Fitting a nanobody to a GNAT family acetyltransferase

The site on this GNAT family acetyltransferase from Eubacteriales posed a mixed chemical problem. Its strands and loops placed aromatic and aliphatic side chains among acidic ones, so a binder had to cover nonpolar surface without stranding charged groups away from water.

Target sequence: MQQNISAIFFEQKRFVGYVYEENDEVLGCIFALCKISGSKEEIYINEMAVLPERQGHGIGKQLLNAVKDYSKEKGLAGIVLYTSEYAPAAKFYEKNGFKLSNGTICMYCEQ

Starting nanobody: DVQLVESGGGLVQPGGSLRLSCAASESKSRILLMAWYRQGPGEQRELVAVITVAGNTNYADSVKGRFTISRDNAKNMVYLLMSNLRPEDTAVYYCNRNGRKPWGQGTQVTVSS

Co-folded model of the target and the binder:
Amino acid sequence: MQQNISAIFFEQKRFVGYVYEENDEVLGCIFALCKISGSKEEIYINEMAVLPERQGHGIGKQLLNAVKDYSKEKGLAGIVLYTSEYAPAAKFYEKNGFKLSNGTICMYCEQ
Amino acid sequence: DVQLVESGGGLVQPGGSLRLSCAASESKSRILLMAWYRQGPGEQRELVAVITVAGNTNYADSVKGRFTISRDNAKNMVYLLMSNLRPEDTAVYYCNRNGRKPWGQGTQVTVSS
């Protein structure tokens, strides 16, 4: 039906935020930062959350679509995120067109 | 009742500190996002700081390193600790969840010698 998305931007920080609301209640949010990688700019999703009792009703997809639309509008090279391979979120992103990055790995140093 | 009420503003000398508070109504809904905005004399309202449910924060460059946004989910409160205040920080400060109407009354911060 009608989109319930509002945007929050920090122009200097390349911050992109969207919230989903119904009846003046925020039910979900997505936050991202645009980062330059070489000669290209990509958008990195840092966080997406939907209230537990409202999950499974398409709110996450609408928030993700807002980020996809922003990326297209700005001509960004792509959308990047990091998530646990075993978390439910991985399946959500796969259903929405995300694939494992080819040739990139995540490394850490235990402290 | 989903009203947000700002408080904690006042008159302070340059270099001083203030802590602003944002009280959400008695709603038991989890707060997924809270943001502080400000509007100076003759200026447009601008986003100052944001905090998410996960505790991730982001700040306008003009306040980074001087302002700290925080939240207390048990009390349904969000705070903005402002340090090393400058005259250009003079503004009405608003808290908000979506960047849209309705806006509260705000709380006036005036930085003057």

Residues were numbered sequentially along each chain, with no antibody numbering scheme. All structures were predictions, and every outcome was computed from them rather than measured. The starting nanobody, which had no reliable placement on the target, served as the initial running best.

The first mutant, N58K in CDR2, ranked about level with the start. Lys58 lay against the target's Phe10 and Phe15, an aromatic surface that can accommodate lysine's long hydrocarbon stem. That contact brought no predicted advantage, and Asn58 stayed.

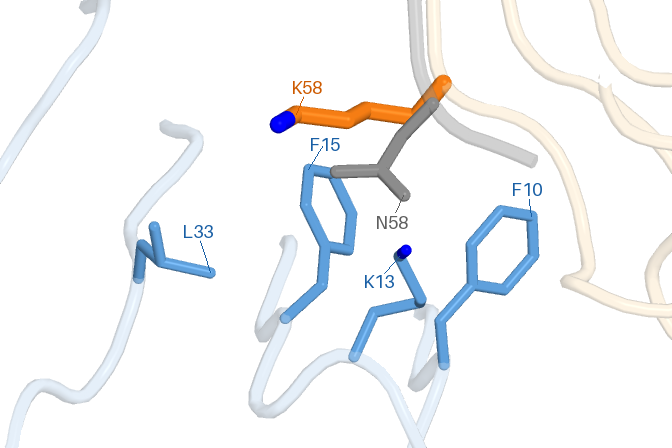
N58K near target Phe10 and Phe15, with the old side chain gray, the new one orange and target residues blue. Each close-up shows one of several predicted models, with close polar atoms joined by dashes; a bond that most other predictions lack is treated as absent in the text.

V50I, also in CDR2, ranked higher and became the running best. Where the valine design had lacked a dependable pose, Ile50 rested on target Phe10 and Phe15. Its extra carbon plausibly helped it reach this hydrophobic patch.

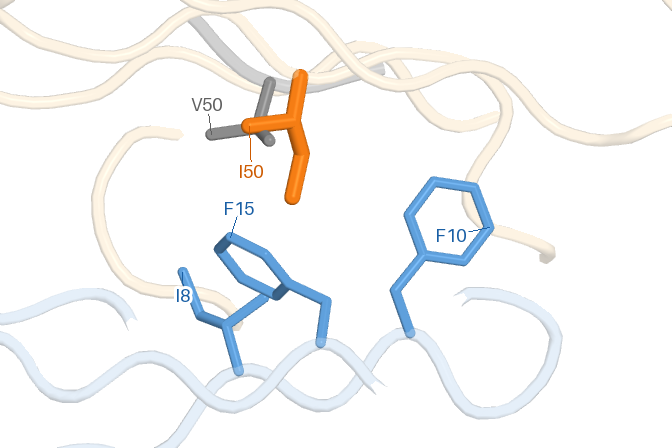
V50I beside target Ile8, Phe10 and Phe15.

T52I in CDR2 gave a predicted loss. Thr52 had touched target Phe31 and Glu47 and hydrogen-bonded to the glutamate, whereas the mutant could not be placed with confidence. Isoleucine retains threonine's branching but lacks its hydroxyl, suggesting that this position needed a polar partner for the carboxylate.

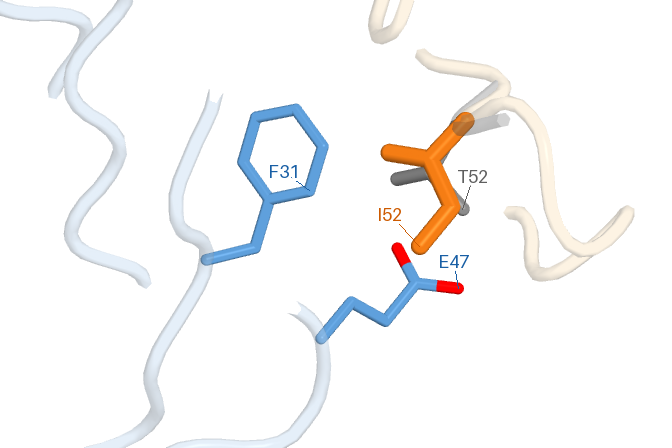
T52I laid onto the earlier design's pose, with target Phe31 and Glu47.

Combining S29Y in CDR1 with N98S and G99R in CDR3 produced a predicted gain, and all three were carried forward. Ser29 had made no consistent contact, but Tyr29 spread over target Glu25, Leu27, Leu51 and Glu53, a mixed surface suited to a ring with a polar tip. Ser98 preserved Asn98's hydrogen bond to target Glu21. Gly99 had grazed target Ile8, and Arg99 similarly brushed Ala7 and Phe9.

Elsewhere, the binder's Ser27 and Lys28 backbone gained hydrogen bonds to target Glu25, while its Arg100 lost a salt bridge to Glu21 and a hydrogen bond to Ser6. Tyr29 made the most conspicuous new contacts, but the gain belonged to the combination.

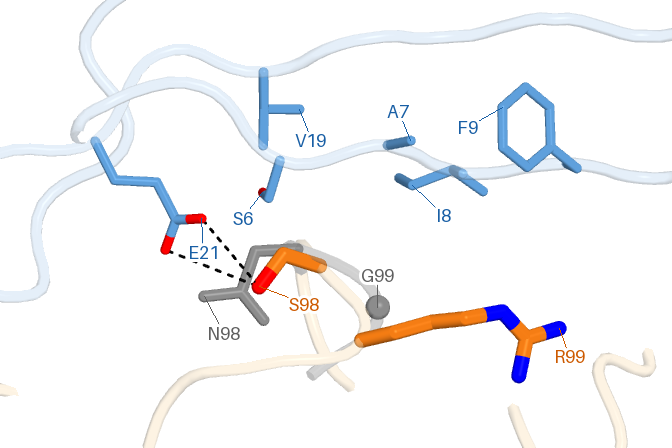
N98S and G99R near target Ala7, Ile8, Phe9 and Glu21.

The mutant carrying Y59N in CDR2 and R97V and S98K in CDR3 ranked far lower, with no trustworthy pose. Tyr59 had only skimmed target Phe10 and Lys13. Arg97 had hydrogen-bonded to the backbone of target Asp24 and leaned on Val26, while Ser98 had bonded to Glu21. Disturbing these CDR3 contacts was a plausible cause, though the substitutions could not be judged separately.

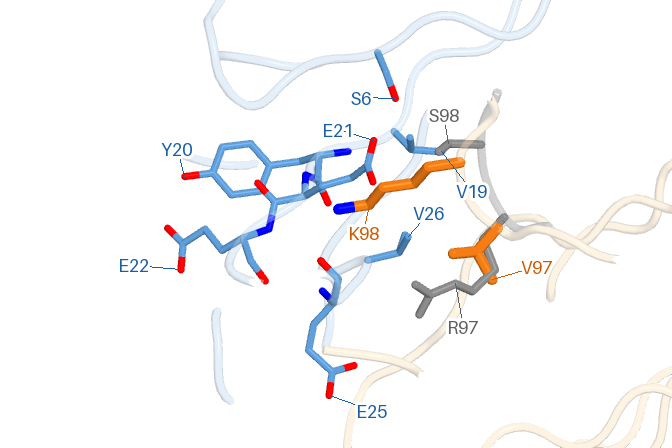
S98K and R97V laid onto the earlier design's pose, with target Glu21, Glu25 and Val26.

A54R in CDR2 left the ranking essentially unchanged and was not kept. Like Ala54, Arg54 touched target Glu47 and hydrogen-bonded to it through the binder's backbone. No salt bridge appeared, a reminder that opposite charges can be neighbors without pairing.

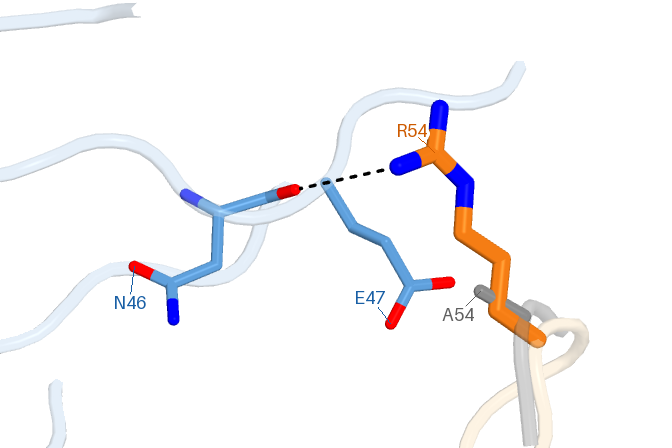
A54R beside target Asn46 and Glu47.

With R100H in CDR3, the design ranked lower. Arg100 had hydrogen-bonded to the backbone of target Ile5 and rested against Ser6, whereas His100 made only a hydrogen bond to Ser6. The shorter, mostly neutral histidine may have lacked the reach to engage that stretch of strand as fully.

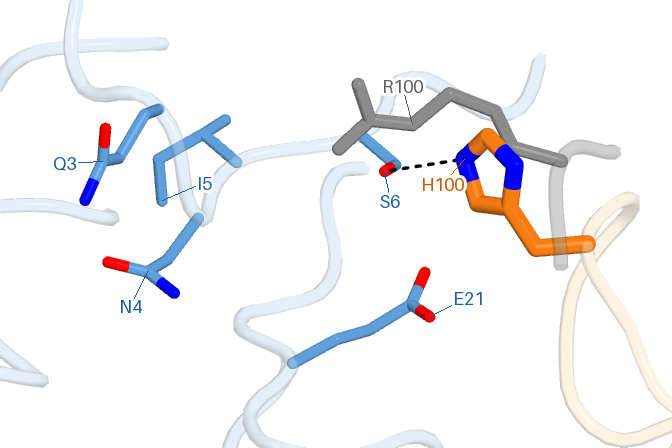
R100H near target Ile5, Ser6 and Glu21.

A54K made no appreciable difference to the ranking. Lys54 still touched target Glu47, although the backbone hydrogen bond seen with alanine was absent. Neither positive side chain had offered a predicted benefit here, so Ala54 remained.

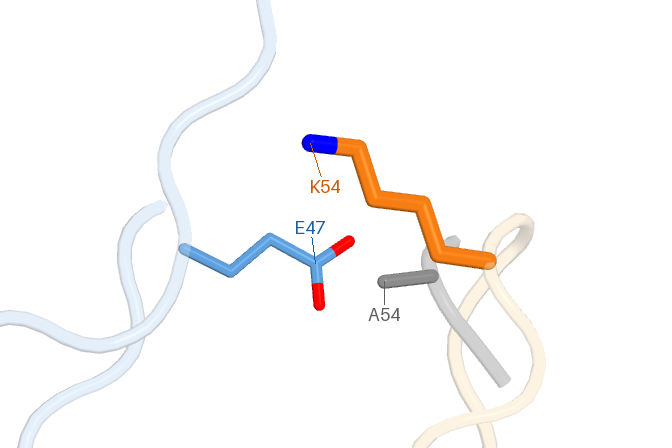
A54K beside target Glu47.

A large predicted loss followed S98L. Ser98 had hydrogen-bonded to target Glu21, and with leucine the complex had no convincing arrangement. Since both asparagine and serine had made that bond, the position appeared to suit a compact polar group better than a bulky hydrocarbon beside the carboxylate.

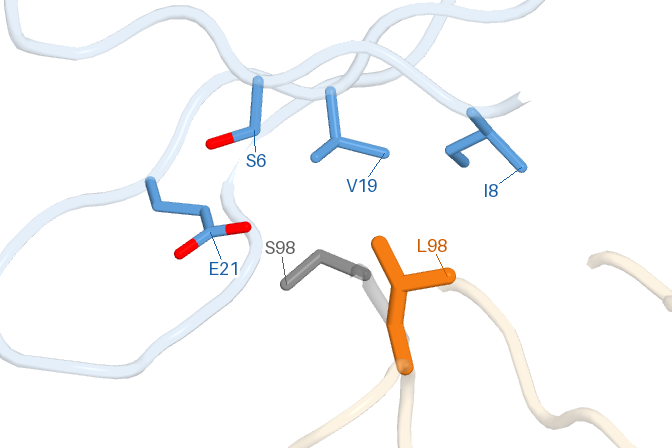
S98L among target Ser6, Ile8, Val19 and Glu21.

Y29F ranked far lower. Tyr29 had covered target Glu25, Leu27, Leu51 and Glu53, but removing just its hydroxyl left the pose uncertain. A polar tip may have suited the flanking glutamates, although no specific hydrogen bond had been seen that would explain so large an effect.

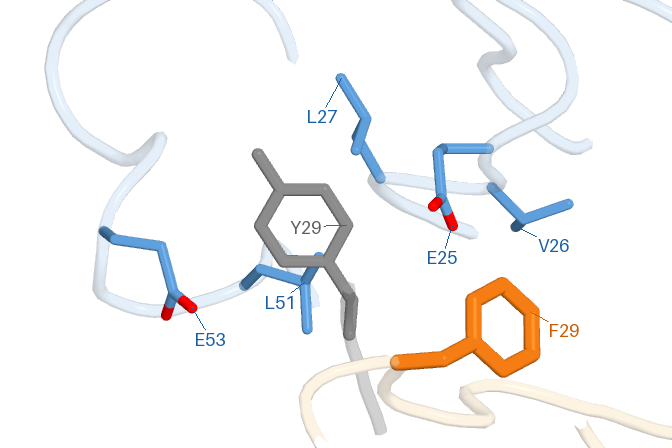
Y29F laid onto the earlier design's pose, with target Glu25, Leu27, Leu51 and Glu53.

Y29R and L32Y in CDR1, together with I50L, caused a large predicted loss and left no reliable pose. Besides replacing the Tyr29 ring, they altered Leu32, which had lain along target Val26 through Cys29 and against Leu51, and Ile50, which had met Ile8, Phe10 and Phe15. Each of these largely nonpolar contacts could have depended on side-chain shape, so the cause remained unresolved.

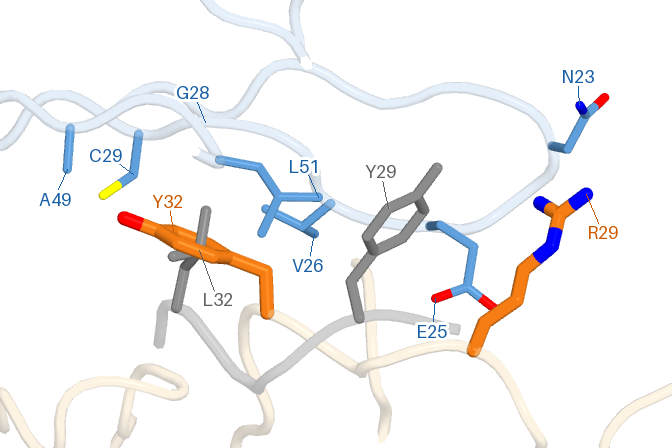
L32Y and Y29R near target Glu25, Val26, Cys29 and Leu51.

The combination of S27W in CDR1 with T52K and A54D also ranked far lower, and its placement was uncertain. It removed the hydroxyls through which Ser27 had bonded to target Glu25 and Thr52 to Glu47. It also put an acid at position 54, which had touched Glu47. Lost hydrogen bonds, added bulk and charge repulsion could all have contributed.

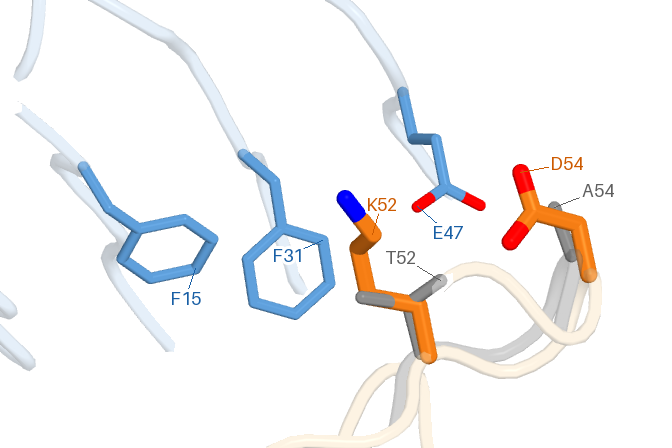
T52K and A54D laid onto the earlier design's pose, with target Phe31 and Glu47.

K28R, Y29F and R97N together brought a large predicted loss. Arg28 lost the backbone hydrogen bond that Lys28 had made to target Glu25, and the binder's Ser27 lost its bond too. Phe29 retained only Glu25 from the tyrosine's footprint, while Asn97 still touched target Val26 but no longer bonded to Asp24. New contacts, including a salt bridge from binder Arg30 to target Glu53, did not compensate. Y29F had already been costly alone, so the other substitutions were not necessarily responsible.

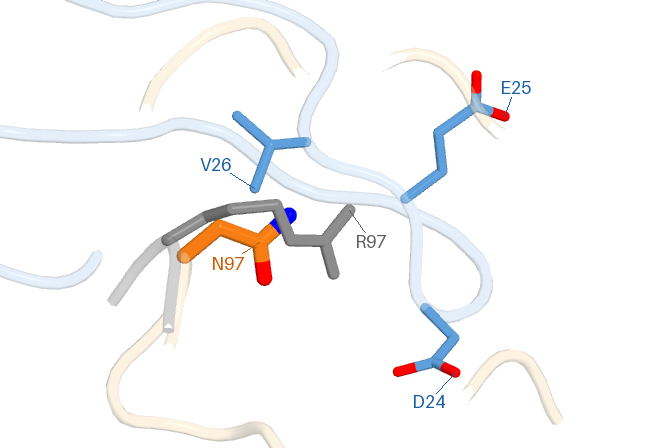
R97N beside target Asp24, Glu25 and Val26.

On its own, R97Y ranked far lower. Tyr97 reproduced arginine's hydrogen bond to the backbone of target Asp24 and its contact with Val26, so the local contacts did not explain the result. Losing a positive charge near this acidic stretch may have mattered. Other contacts shifted too: binder Lys28 lost its backbone bond to target Glu25, while framework Tyr37 engaged target Ile8 and Phe10.

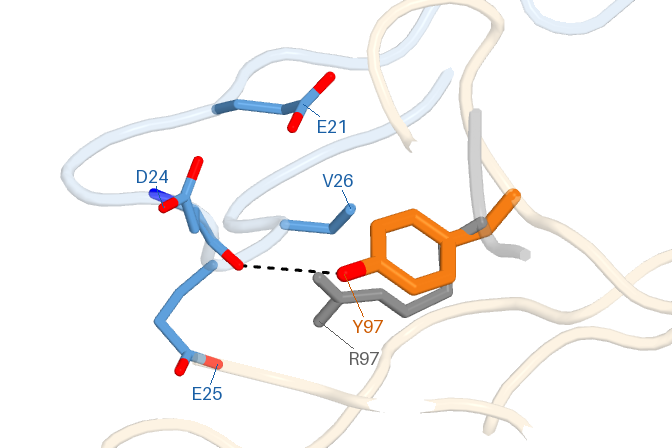
R97Y near target Glu21, Asp24, Glu25 and Val26.

The mutant with K28H, R97W and R100M showed a large predicted loss and no credible pose. The original residues had hydrogen-bonded to target Glu25, Asp24 and Ile5, respectively. Removing three positive charges opposite an acidic surface was a possible explanation, but no single substitution could be blamed.

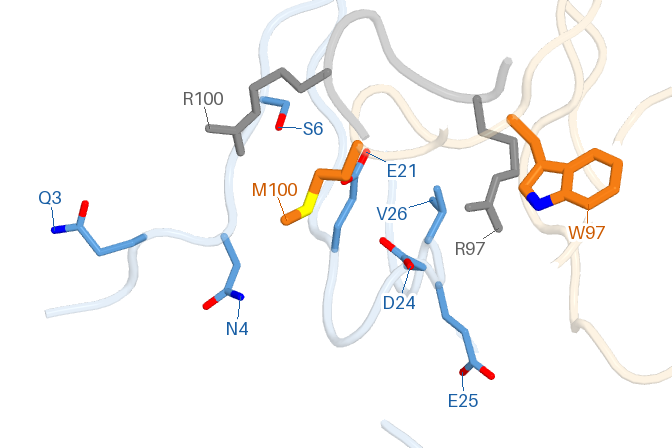
R97W and R100M laid out near target Ser6, Glu21, Asp24 and Val26.

I50V ranked higher and became the running best, restoring the starting residue. Ile50 had touched target Ile8, Phe10 and Phe15, whereas Val50 touched only Phe15. Meanwhile, binder Leu33 reached target Ile8, and Tyr37 bonded to the Ile8 backbone and met Phe10, as binder Leu47 and Asn58 let go of that ring.

The smaller side chain may have let its neighbors settle differently, though similar Tyr37 contacts had not rescued R97Y. Isoleucine had been favored before the substitutions at 29, 98 and 99, and valine afterward, so an early choice can be worth revisiting once its context changes.

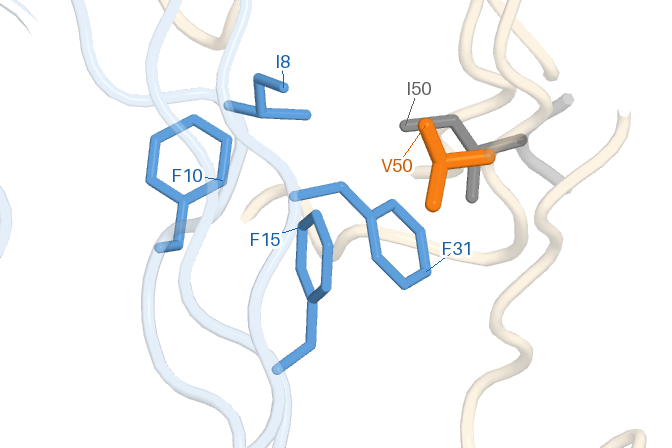
I50V beside target Ile8, Phe10, Phe15 and Phe31.

Making L33I in CDR1, V53I in CDR2 and R99K in CDR3 ranked far lower, leaving the pose in doubt. Leu33 had nestled against target Ile8, Val19 and Cys29, while Val53 had only grazed Glu47 and Ala49. Arg99 by now paired backbone to backbone with target Ala7, touched Ala7 and Phe10, and bonded to the Phe9 backbone. Although each substitution was conservative, altered branching or loss of the guanidinium group could have upset these fits.

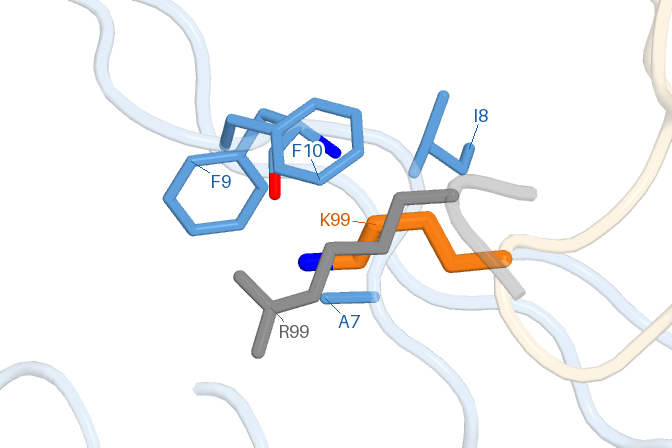
R99K laid onto the earlier design's pose, with target Ala7, Phe9 and Phe10.

N58F resulted in a predicted loss. Asn58 had touched target Phe15 and Phe31, and Phe58 added target Leu33 and Asn46 to these. However, the binder's own Leu33 lost contact with target Ile8, and its Tyr37 lost the bond to that residue's backbone. The larger ring may have bought local contact at the expense of the wider fit.

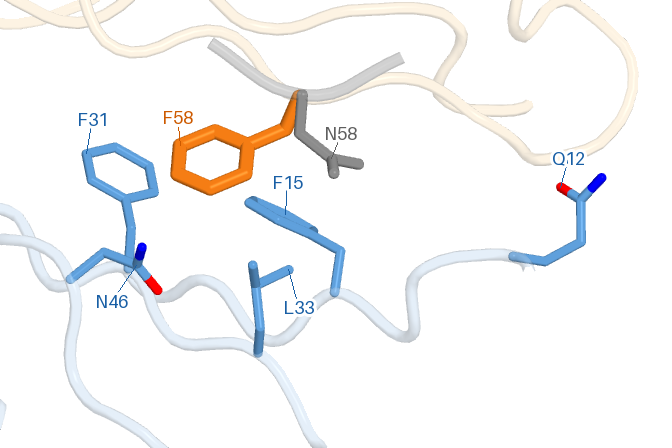
N58F among target Phe15, Phe31, Leu33 and Asn46.

The overall best design carried S29Y, N98S and G99R, with valine back at position 50. It ranked far higher than the start, and its predicted interface was moderately confident.

Final nanobody: DVQLVESGGGLVQPGGSLRLSCAASESKYRILLMAWYRQGPGEQRELVAVITVAGNTNYADSVKGRFTISRDNAKNMVYLLMSNLRPEDTAVYYCNRSRRKPWGQGTQVTVSS

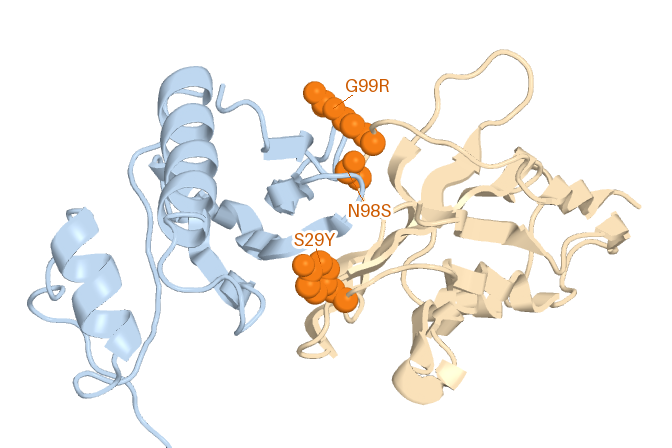
The final complex, with the target pale blue, the binder pale orange and side chains that differ from the start as orange spheres.

Taken together, the predictions favored nonpolar cover bordered by polar contacts. Binder Tyr29 covered target Leu27, Leu51 and the neighboring glutamates, with Ser27 and the Lys28 backbone bonding to Glu25. Binder Leu32 and Leu33 lay across the strands, while Tyr37, Leu47 and Val50 shared the patch around target Ile8, Phe10 and Phe15. Arg99 engaged the backbone of target Ala7 and Phe9. Several of these positions were never varied alone, so their importance was inferred from contacts.

Single substitutions gave the firmer lessons. The predictions favored tyrosine with its hydroxyl at 29, threonine facing target Glu47 at 52, and arginine at 97 and 100. They favored a small polar residue at 98, although its bond to target Glu21 was not evident in the final model. Position 50 took a branched aliphatic residue whose preferred size depended on context, and positive charge at 54 added nothing. The changes to avoid were replacing those hydroxyls with hydrocarbon, giving up the arginines at 97 and 100, and placing a bulky ring at 58.